User: The target is a DUF2914 domain-containing protein from a Gammaproteobacteria bacterium.

Target sequence: MKKIMCALAVTSLCGSMAAMAQDKPSPEEARKVINYYFNGKGQGVIPMEYKLCKEISKIGDTKNECVAEISNKTVAKGEEVYLWMNFLVPAGEKSKILLQYSRKGKVRNTSNISLGGATRFRTWKKIPTATTGDWKVTMVQELENSDMDIGHLEFSVIDAAQ

Starting minibinder: SLEEFVEWLEDEIRMTREMIRSGPDTPENRGYLALLRWLRRHAAEHAAAGLTVEELLAWVDSQ

Predicted complex (target, then binder):
């Protein structure tokens, strides 16, 4: 079975092999890379997943994963909540992602993330929860000659006692 | 074209291997490399068969 079991260029001798674990990626991941090339002209980074998150794991093989997603996108005023993001960062890319938080059609807060040095990059930032209302965060990638909107997420901040 | 995509994938594979060799060899970087190799293989097969990007996407969705 030498021919196929060595895809990882592992130092173990089972590796011999030209084998590579022929890990089958999810259709979702594969589609995103295809679209990155054909629709995005191969520039920037690929947002694989992003969501509201109450708790991020610090433990073992789940480190940096979101383990308490807020799937209904509704949070309490003053609650500590994060936008959790998972990017693919093609080799050699360095990117700054601007997070623009808007409410009532106006950008109210901004923050940013620097990406690079890893091809899969999980990161998170606290979202603004001090003001109630219907909010949107937009991820904007700064490119050499333009900015590119690479994703957005809508959420609501409500009074917990009301 | 699919041929150009295969060339891009080959370049990305080369650069990713170089990053792993000179820096962190992590499951995340290995996962990206595996994704690229899988795509390169199947994109090249589709290109050789005269198929289109749309046909590759449909095939990917069926996997």
């Amino acid at each position: 079975m030498k021919k196929i079991m060595c895809a990882l260029a592992v130092t173990s001798l089972c590796g011999s092999m030209a084998a590579m674990a022929q890990d089958k990626p999810s259709p979702e991941e594969a589609r995103k890379v295809i679209n990155y090339y054909f629709n995005g002209k191969g520039q920037g980074v690929i947002p694989m997943e992003y969501k509201l998150c109450k708790e991020i794991s610090k433990i073992g093989d789940t480190k940096n994963e979101c383990v308490a997603e807020i799937s209904n996108k509704t949070v309490a005023k003053g609650e500590e909540v994060y936008l959790w993001m998972n990017f693919l960062v093609p080799a050699g890319e360095k990117s700054k992602i601007l997070l623009q938080y808007s409410r009532k059609g106006k950008v109210r807060n901004t923050s940013n993330i620097s990406l690079g040095g890893a091809t899969r990059f999980r990161t998170w930032k606290k979202i603004p929860t001090a003001t109630t209302g219907d909010w949107k965060v937009t991820m904007v990638q700064e490119l050499e000659n333009s900015d590119m909107d690479i994703g957005h997420l809508e959420f609501s901040v409500i009074d917990a006692a009301q | 074209s699919l041929e150009e995509f295969v060339e891009w994938l080959e370049d990305e594979i080369r650069m990713t291997r170089e990053m792993i060799r000179s820096g962190p060899d992590t499951p995340e970087n290995r996962g990206y490399l595996a994704l690229l190799r899988w795509l390169r293989r199947h994109a090249a097969e589709h290109a050789a068969a005269g198929l289109t990007v749309e046909e590759l996407l449909a095939w990917v969705d069926s996997q």

Advisor: Every structure and outcome discussed here is predicted by computation rather than measured.

User: Round 1 makes two swaps in the binder, Trp8Met + Val53Trp. What happens?

Advisor: Predicted affinity is lower. On helix 1, Trp8 spans target Val33, Tyr36 and Tyr37, while methionine keeps only Tyr37. On helix 3, Trp53 reaches beyond target Phe38 to Ile34 and Asn39. Losing the broad ring at position 8 may be the cost, though neither swap is isolated. The starting design remains the incumbent.

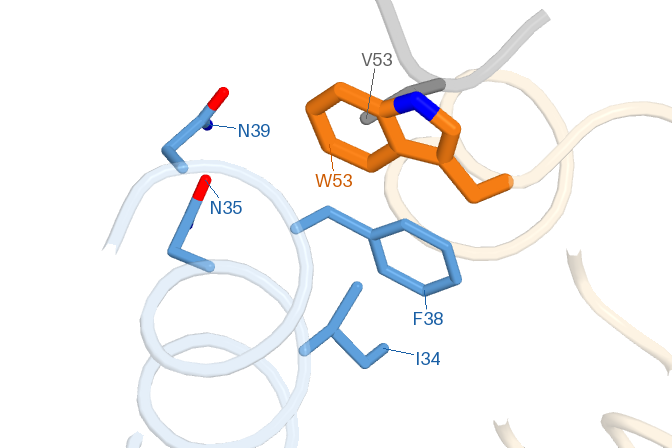
Val53Trp beside target Ile34, Phe38 and Asn39, with the old side chain gray, the new one orange and target residues blue. Dashes in these pictures mark polar contacts in a single prediction; the text goes by what most predictions agree on, which may be fewer bonds.

User: What about Glu4Met + Leu35Phe in round 2?

Advisor: The pair is predicted to be tolerated, without displacing the incumbent. Either residue at position 4 only grazes target Tyr37. On helix 2, Phe35 keeps leucine's contacts with target Pro25, Ala30 and Val33 but loses Glu29.

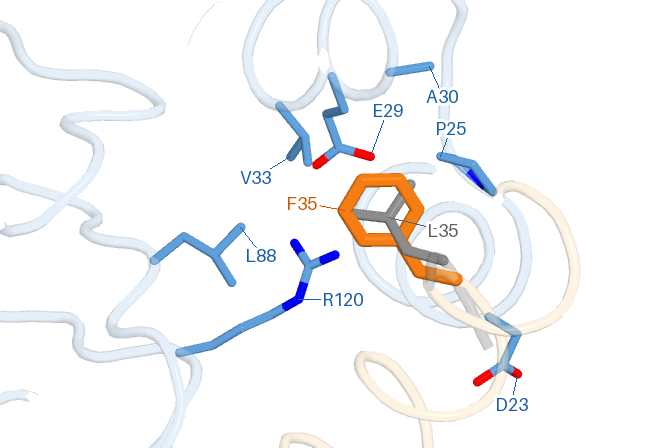
Leu35Phe among target Pro25, Glu29, Ala30 and Val33.

User: Round 3 is Glu4Gly + Asn29Thr.

Advisor: The calculation favors it, making this the incumbent. Gly4 hydrogen-bonds through its backbone to target Tyr37, which glutamate hardly reached. Thr29, on helix 2, loses asparagine's packing against target Thr119 but keeps a hydrogen bond to it and adds another through the binder backbone. Either new bond could contribute.

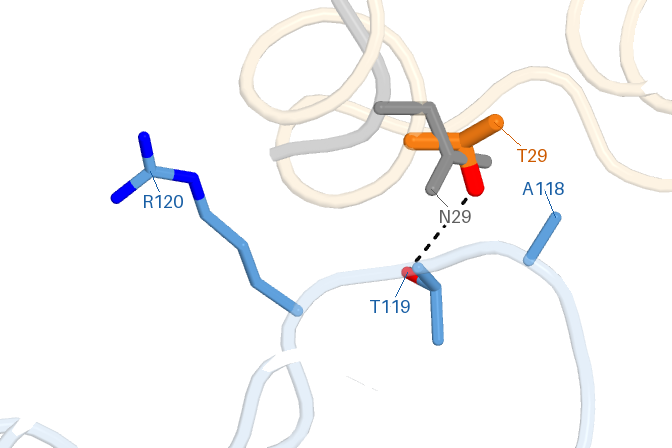
Asn29Thr near target Ala118, Thr119 and Arg120.

User: How does Glu28Lys + Gln63Met fare in round 4?

Advisor: It is predicted to be damaging and is dropped. On helix 2, Glu28 forms a salt bridge with target Arg122, whereas lysine puts a like charge nearby. At the binder's tail, Met63 trades a backbone hydrogen bond to target Lys24 for packing against Lys24 and Pro27. Repulsion is a plausible cause, but the tail may share the blame.

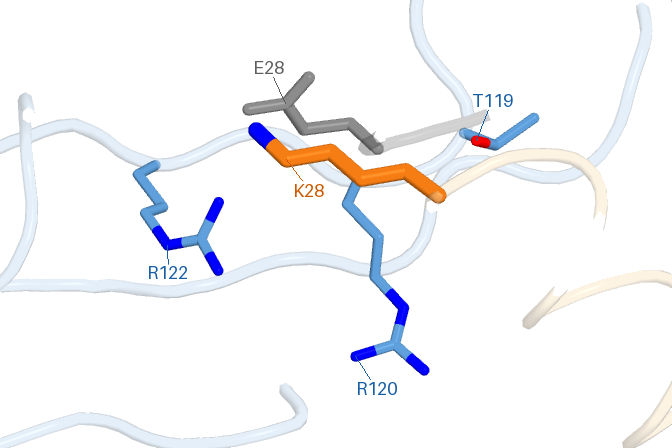
Glu28Lys beside target Arg120 and Arg122.

User: And Glu28Asp + Arg37Glu in round 5?

Advisor: Predicted affinity is higher, so both swaps join the incumbent. The shorter Asp28 still rests against target Arg120 and pairs with Arg122, while binder Met19 gains target Gly117 and Ala118. Position 37 has no stable target contact before or after. The contacts do not reveal which swap helps.

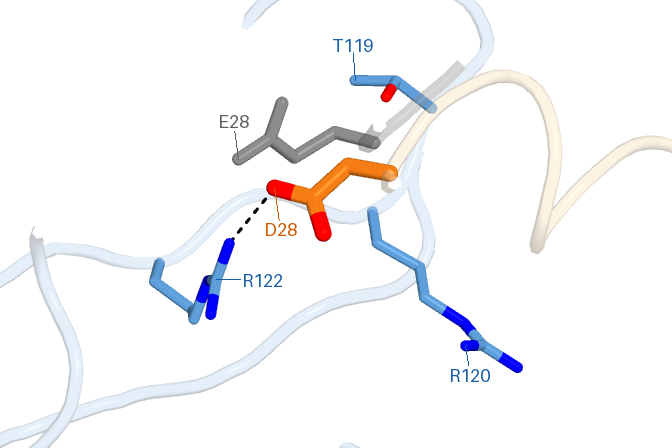
Glu28Asp beside target Arg120 and Arg122.

User: Round 6 tries Leu35Ala + Leu57Phe.

Advisor: This is strongly disfavored by the calculation. Leu35 touches target Pro25, Glu29 and Val33, but alanine reaches only Pro25. On helix 3, Phe57 keeps target Arg31 and Ile34 and adds Asn35. Shrinking residue 35 may leave a hydrophobic gap, although this pair alone cannot establish that.

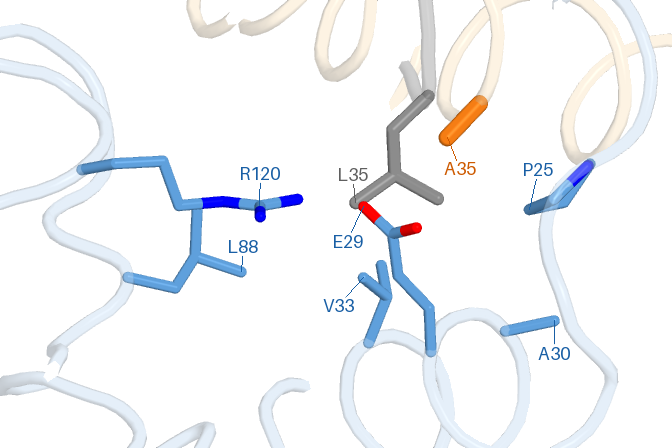
Leu35Ala among target Pro25, Glu29 and Val33.

User: What does Gly31Pro + Asp61Ser do in round 7?

Advisor: It lowers predicted affinity. On helix 3, Ser61 replaces a salt bridge to target Arg31 with a hydrogen bond. Binder Pro31 loses glycine's faint contact with target Arg120, and proline, lacking a backbone amide hydrogen, may disturb helix 2. Either could matter.

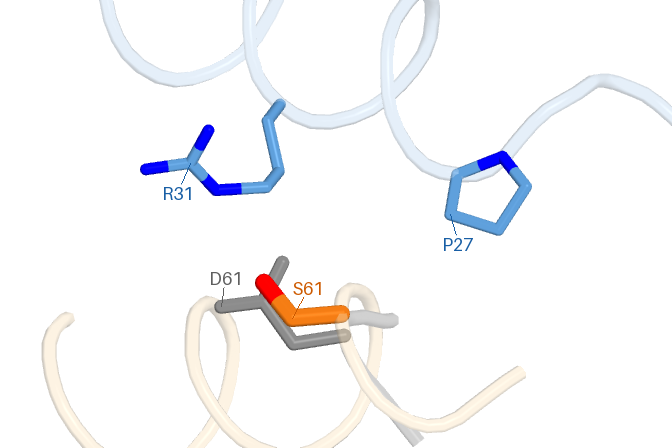
Asp61Ser near target Pro27 and Arg31.

User: Round 8 is Tyr32Met alone.

Advisor: That swap is predicted to be damaging. On helix 2, Tyr32 lies against target Leu88, Ala118 and Thr119. Methionine loses Ala118, and binder Thr29 loses its backbone hydrogen bond to target Thr119. The rigid ring probably supports this patch better than a flexible chain.

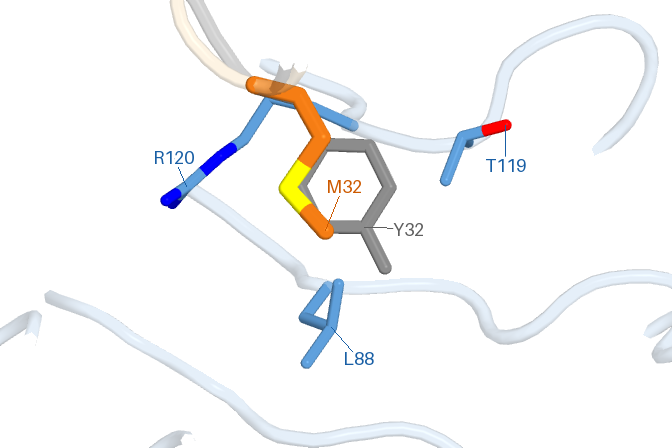
Tyr32Met near target Leu88 and Thr119, with the old binder overlaid on the new pose.

User: What about Leu57Phe by itself in round 9?

Advisor: Predicted affinity is about the same, and leucine stays. Phenylalanine again adds target Asn35 to Arg31 and Ile34. Since it is tolerated on the same incumbent, Leu35Ala is the likely source of the large loss in round 6.

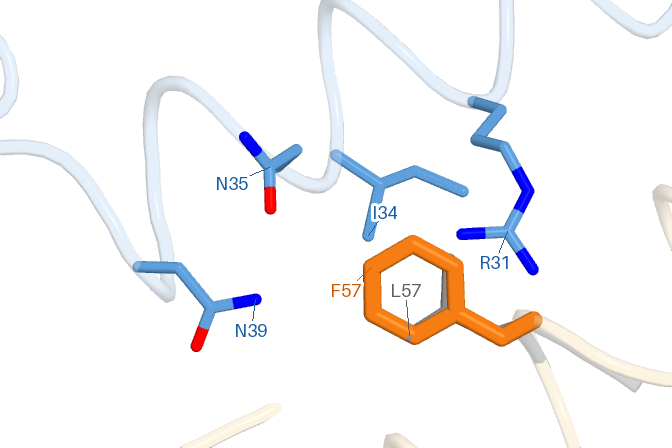
Leu57Phe beside target Arg31, Ile34 and Asn35.

User: Round 10 brings Glu12Gln.

Advisor: It is predicted to be advantageous and enters the incumbent. On helix 1, Gln12 retains the contact with target Pro90 and the hydrogen bond to Ala91's backbone, and now also nestles against Ala91. Binder Asp28 gains a backbone-to-backbone bond with target Arg120, while binder Thr29 exchanges its bonds to target Thr119 for one to Ala118's backbone. A neutral amide may suit this loop because it is easier to bury than a charge.

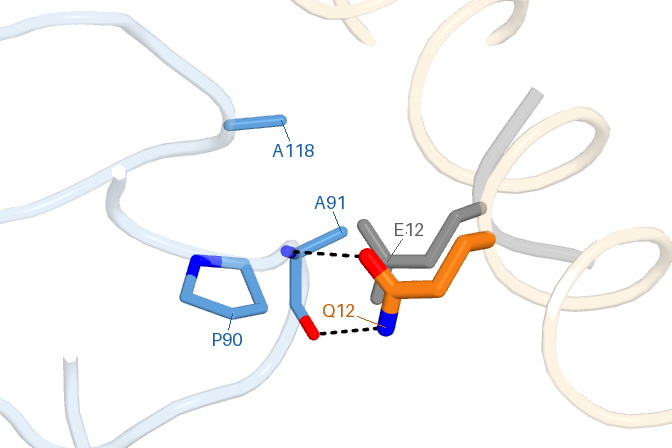
Glu12Gln near target Pro90, Ala91 and Ala118.

User: How is Leu57Ile in round 11?

Advisor: The calculation is indifferent, so the incumbent stands. Both isomers touch target Arg31 and Ile34, suggesting that side-chain branching matters little here.

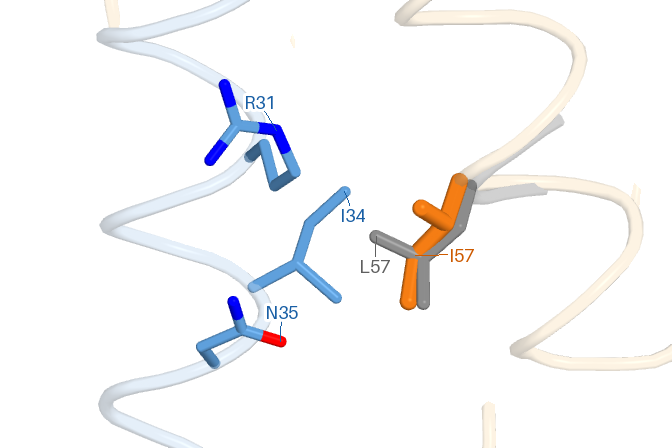
Leu57Ile beside target Arg31, Ile34 and Asn35.

User: And Thr16Asp in round 12?

Advisor: Predicted affinity drops. This helix 1 residue shifts its contact from target Ala118 to Thr119, and binder Asp28 and Thr29 lose their hydrogen bonds to the target backbone. The added charge may unsettle the fit along this stretch.

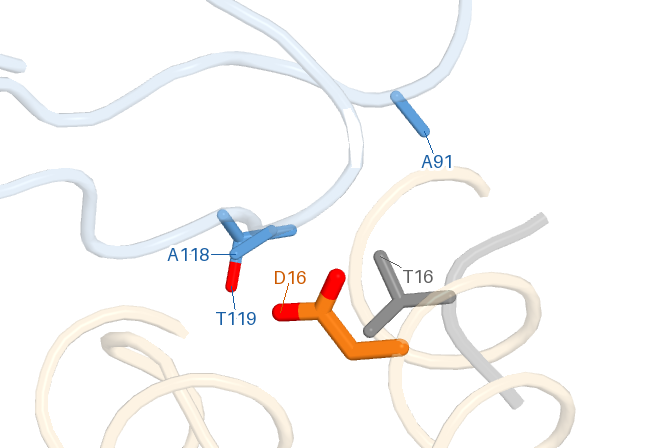
Thr16Asp near target Ala91, Ala118 and Thr119.

User: Round 13 combines Phe5Ile + Leu39Phe.

Advisor: The calculation disfavors the combination. On helix 1, Phe5 covers target Val33, Ile34, Tyr37 and Phe38, but isoleucine retains only Ile34 and Tyr37. On helix 2, Phe39 meets target Ala30, Val33 and Ile34, just as leucine does. Reduced coverage of this hydrophobic helix may be responsible, though crowding by Phe39 remains possible.

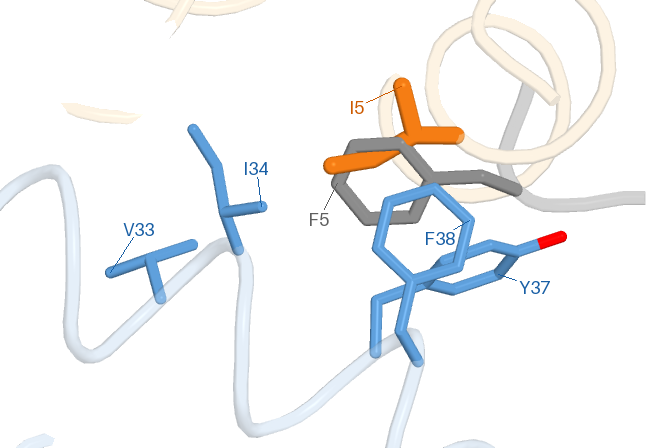
Phe5Ile among target Val33, Ile34, Tyr37 and Phe38.

User: What comes of Gln12Ile + Asp61Asn in round 14?

Advisor: Together they are predicted to be damaging. Ile12 still touches target Pro90, but its nonpolar side chain cannot hydrogen-bond to Ala91. Asn61 reduces the salt bridge with target Arg31 to a hydrogen bond. Each gives up a polar interaction, so the blame cannot be divided.

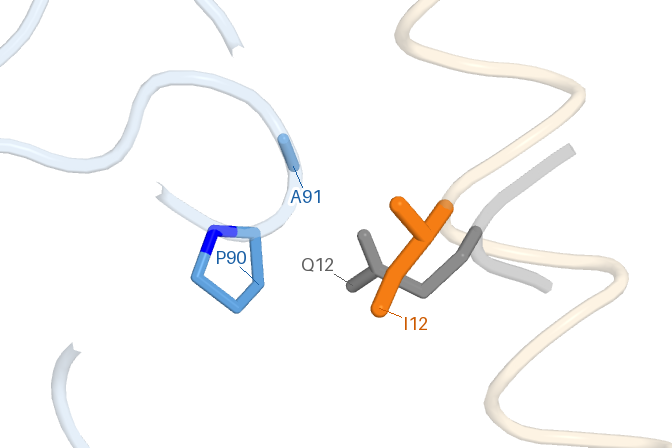
Gln12Ile beside target Pro90 and Ala91.

User: Round 15 is Leu57Asp.

Advisor: This is predicted to be tolerated, though it is not carried forward. Aspartate loses target Ile34 but forms a salt bridge with Arg31, so charge pairing may offset the lost hydrophobic contact.

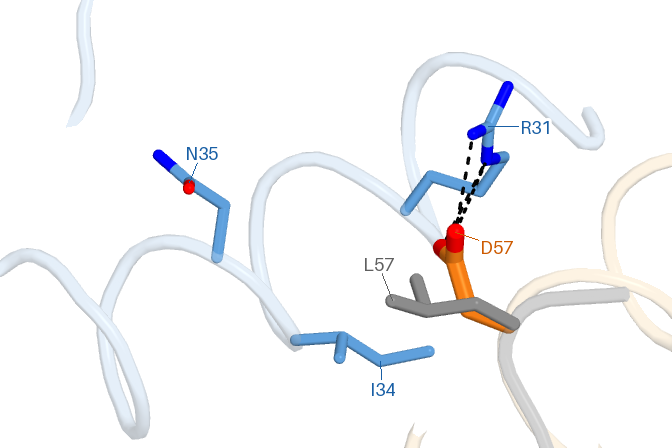
Leu57Asp beside target Arg31, Ile34 and Asn35.

User: How does Asp28Leu do in round 16?

Advisor: Predicted affinity is lower. Leucine still leans on target Arg120, but loses both the backbone bond to it and the salt bridge with Arg122. This single swap supports the preference for an acid suggested by round 4.

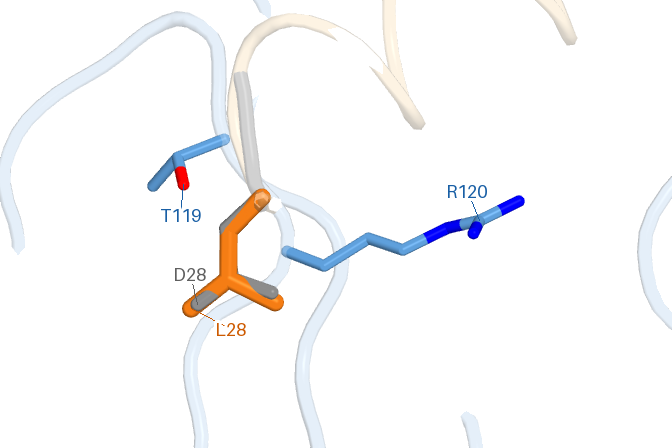
Asp28Leu near target Thr119 and Arg120, with the old binder overlaid on the new pose.

User: Round 17 pairs Thr16Met + Trp38Leu.

Advisor: The pair is disfavored by the calculation. Residue 16 moves from target Ala118 to Ala91, and the bonds from binder Asp28 and Thr29 to the target backbone vanish, as with Asp16. That hints at a need for threonine's shape, beyond simply avoiding charge. However, Leu38 on helix 2 also loses tryptophan's contact with target Lys24, keeping only Pro25, so either swap could hurt.

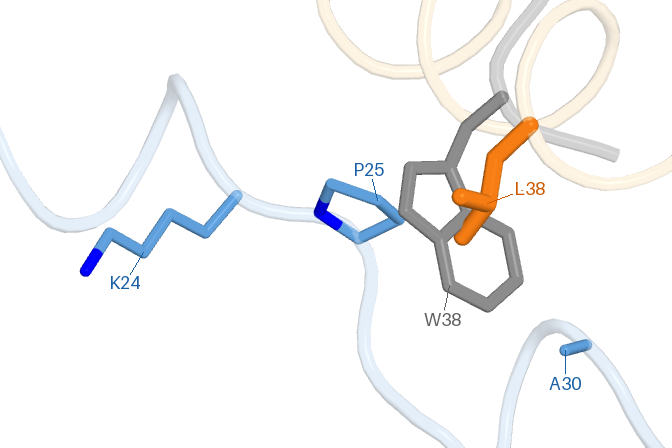
Trp38Leu near target Lys24, Pro25 and Ala30.

User: What about Leu2Tyr in round 18?

Advisor: Predicted affinity is essentially unchanged, and the incumbent stays. At the start of helix 1, both side chains merely brush target Phe38, so the ring appears to add little.

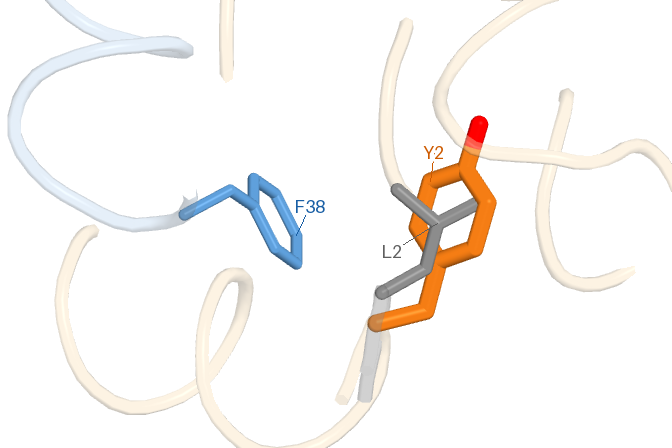
Leu2Tyr near target Phe38.

User: Round 19 is Leu2Met + Val53Ile.

Advisor: The pair is predicted to be neutral and is not kept. Met2 remains marginal to target Phe38, while Ile53 adds target Ile34 to valine's contact with Phe38, without evident benefit.

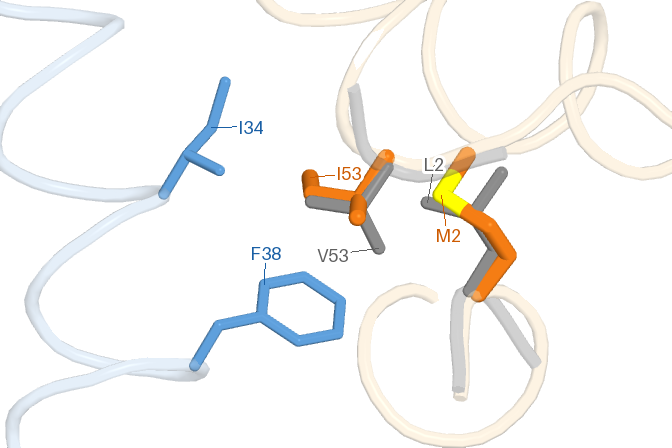
Val53Ile and Leu2Met near target Ile34 and Phe38.

User: Which design comes out best, and what does this target want?

Advisor: The incumbent from round 10, carrying Glu4Gly + Glu12Gln + Glu28Asp + Asn29Thr + Arg37Glu. Its predicted affinity is far higher than the starting design's, and its interface is modelled with confidence.

Final sequence: SLEGFVEWLEDQIRMTREMIRSGPDTPDTRGYLALLEWLRRHAAEHAAAGLTVEELLAWVDSQ

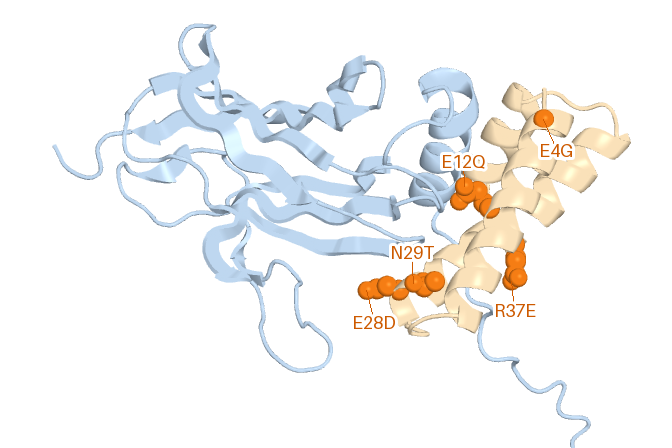
The whole final complex, with the target pale blue, the binder pale orange and side chains that differ from the start as orange spheres.

The predictions favor broad hydrophobic coverage of the target's Lys24 to Phe38 stretch, with aromatics at binder positions 5, 8 and 38 and leucines at 35 and 39. The case for bulk is clearest at 35, where phenylalanine also appears acceptable. The others rest on paired swaps.

Around target Pro90, Ala91 and Gly117 to Arg122, they favor a neutral hydrogen-bonding amide at binder position 12, threonine at 16, tyrosine at 32 and an acid at 28 facing target Arg122. Binder Gly4, Thr29 and Glu37 are supported only in combination, as is keeping Asp61 opposite target Arg31.

Binder positions 2 and 57 accept varied side chains without predicted gain. The calculations argue against shrinking the large hydrophobic residues, removing the acids at 28 and 61, placing aspartate at 16 and, less certainly, putting proline in helix 2.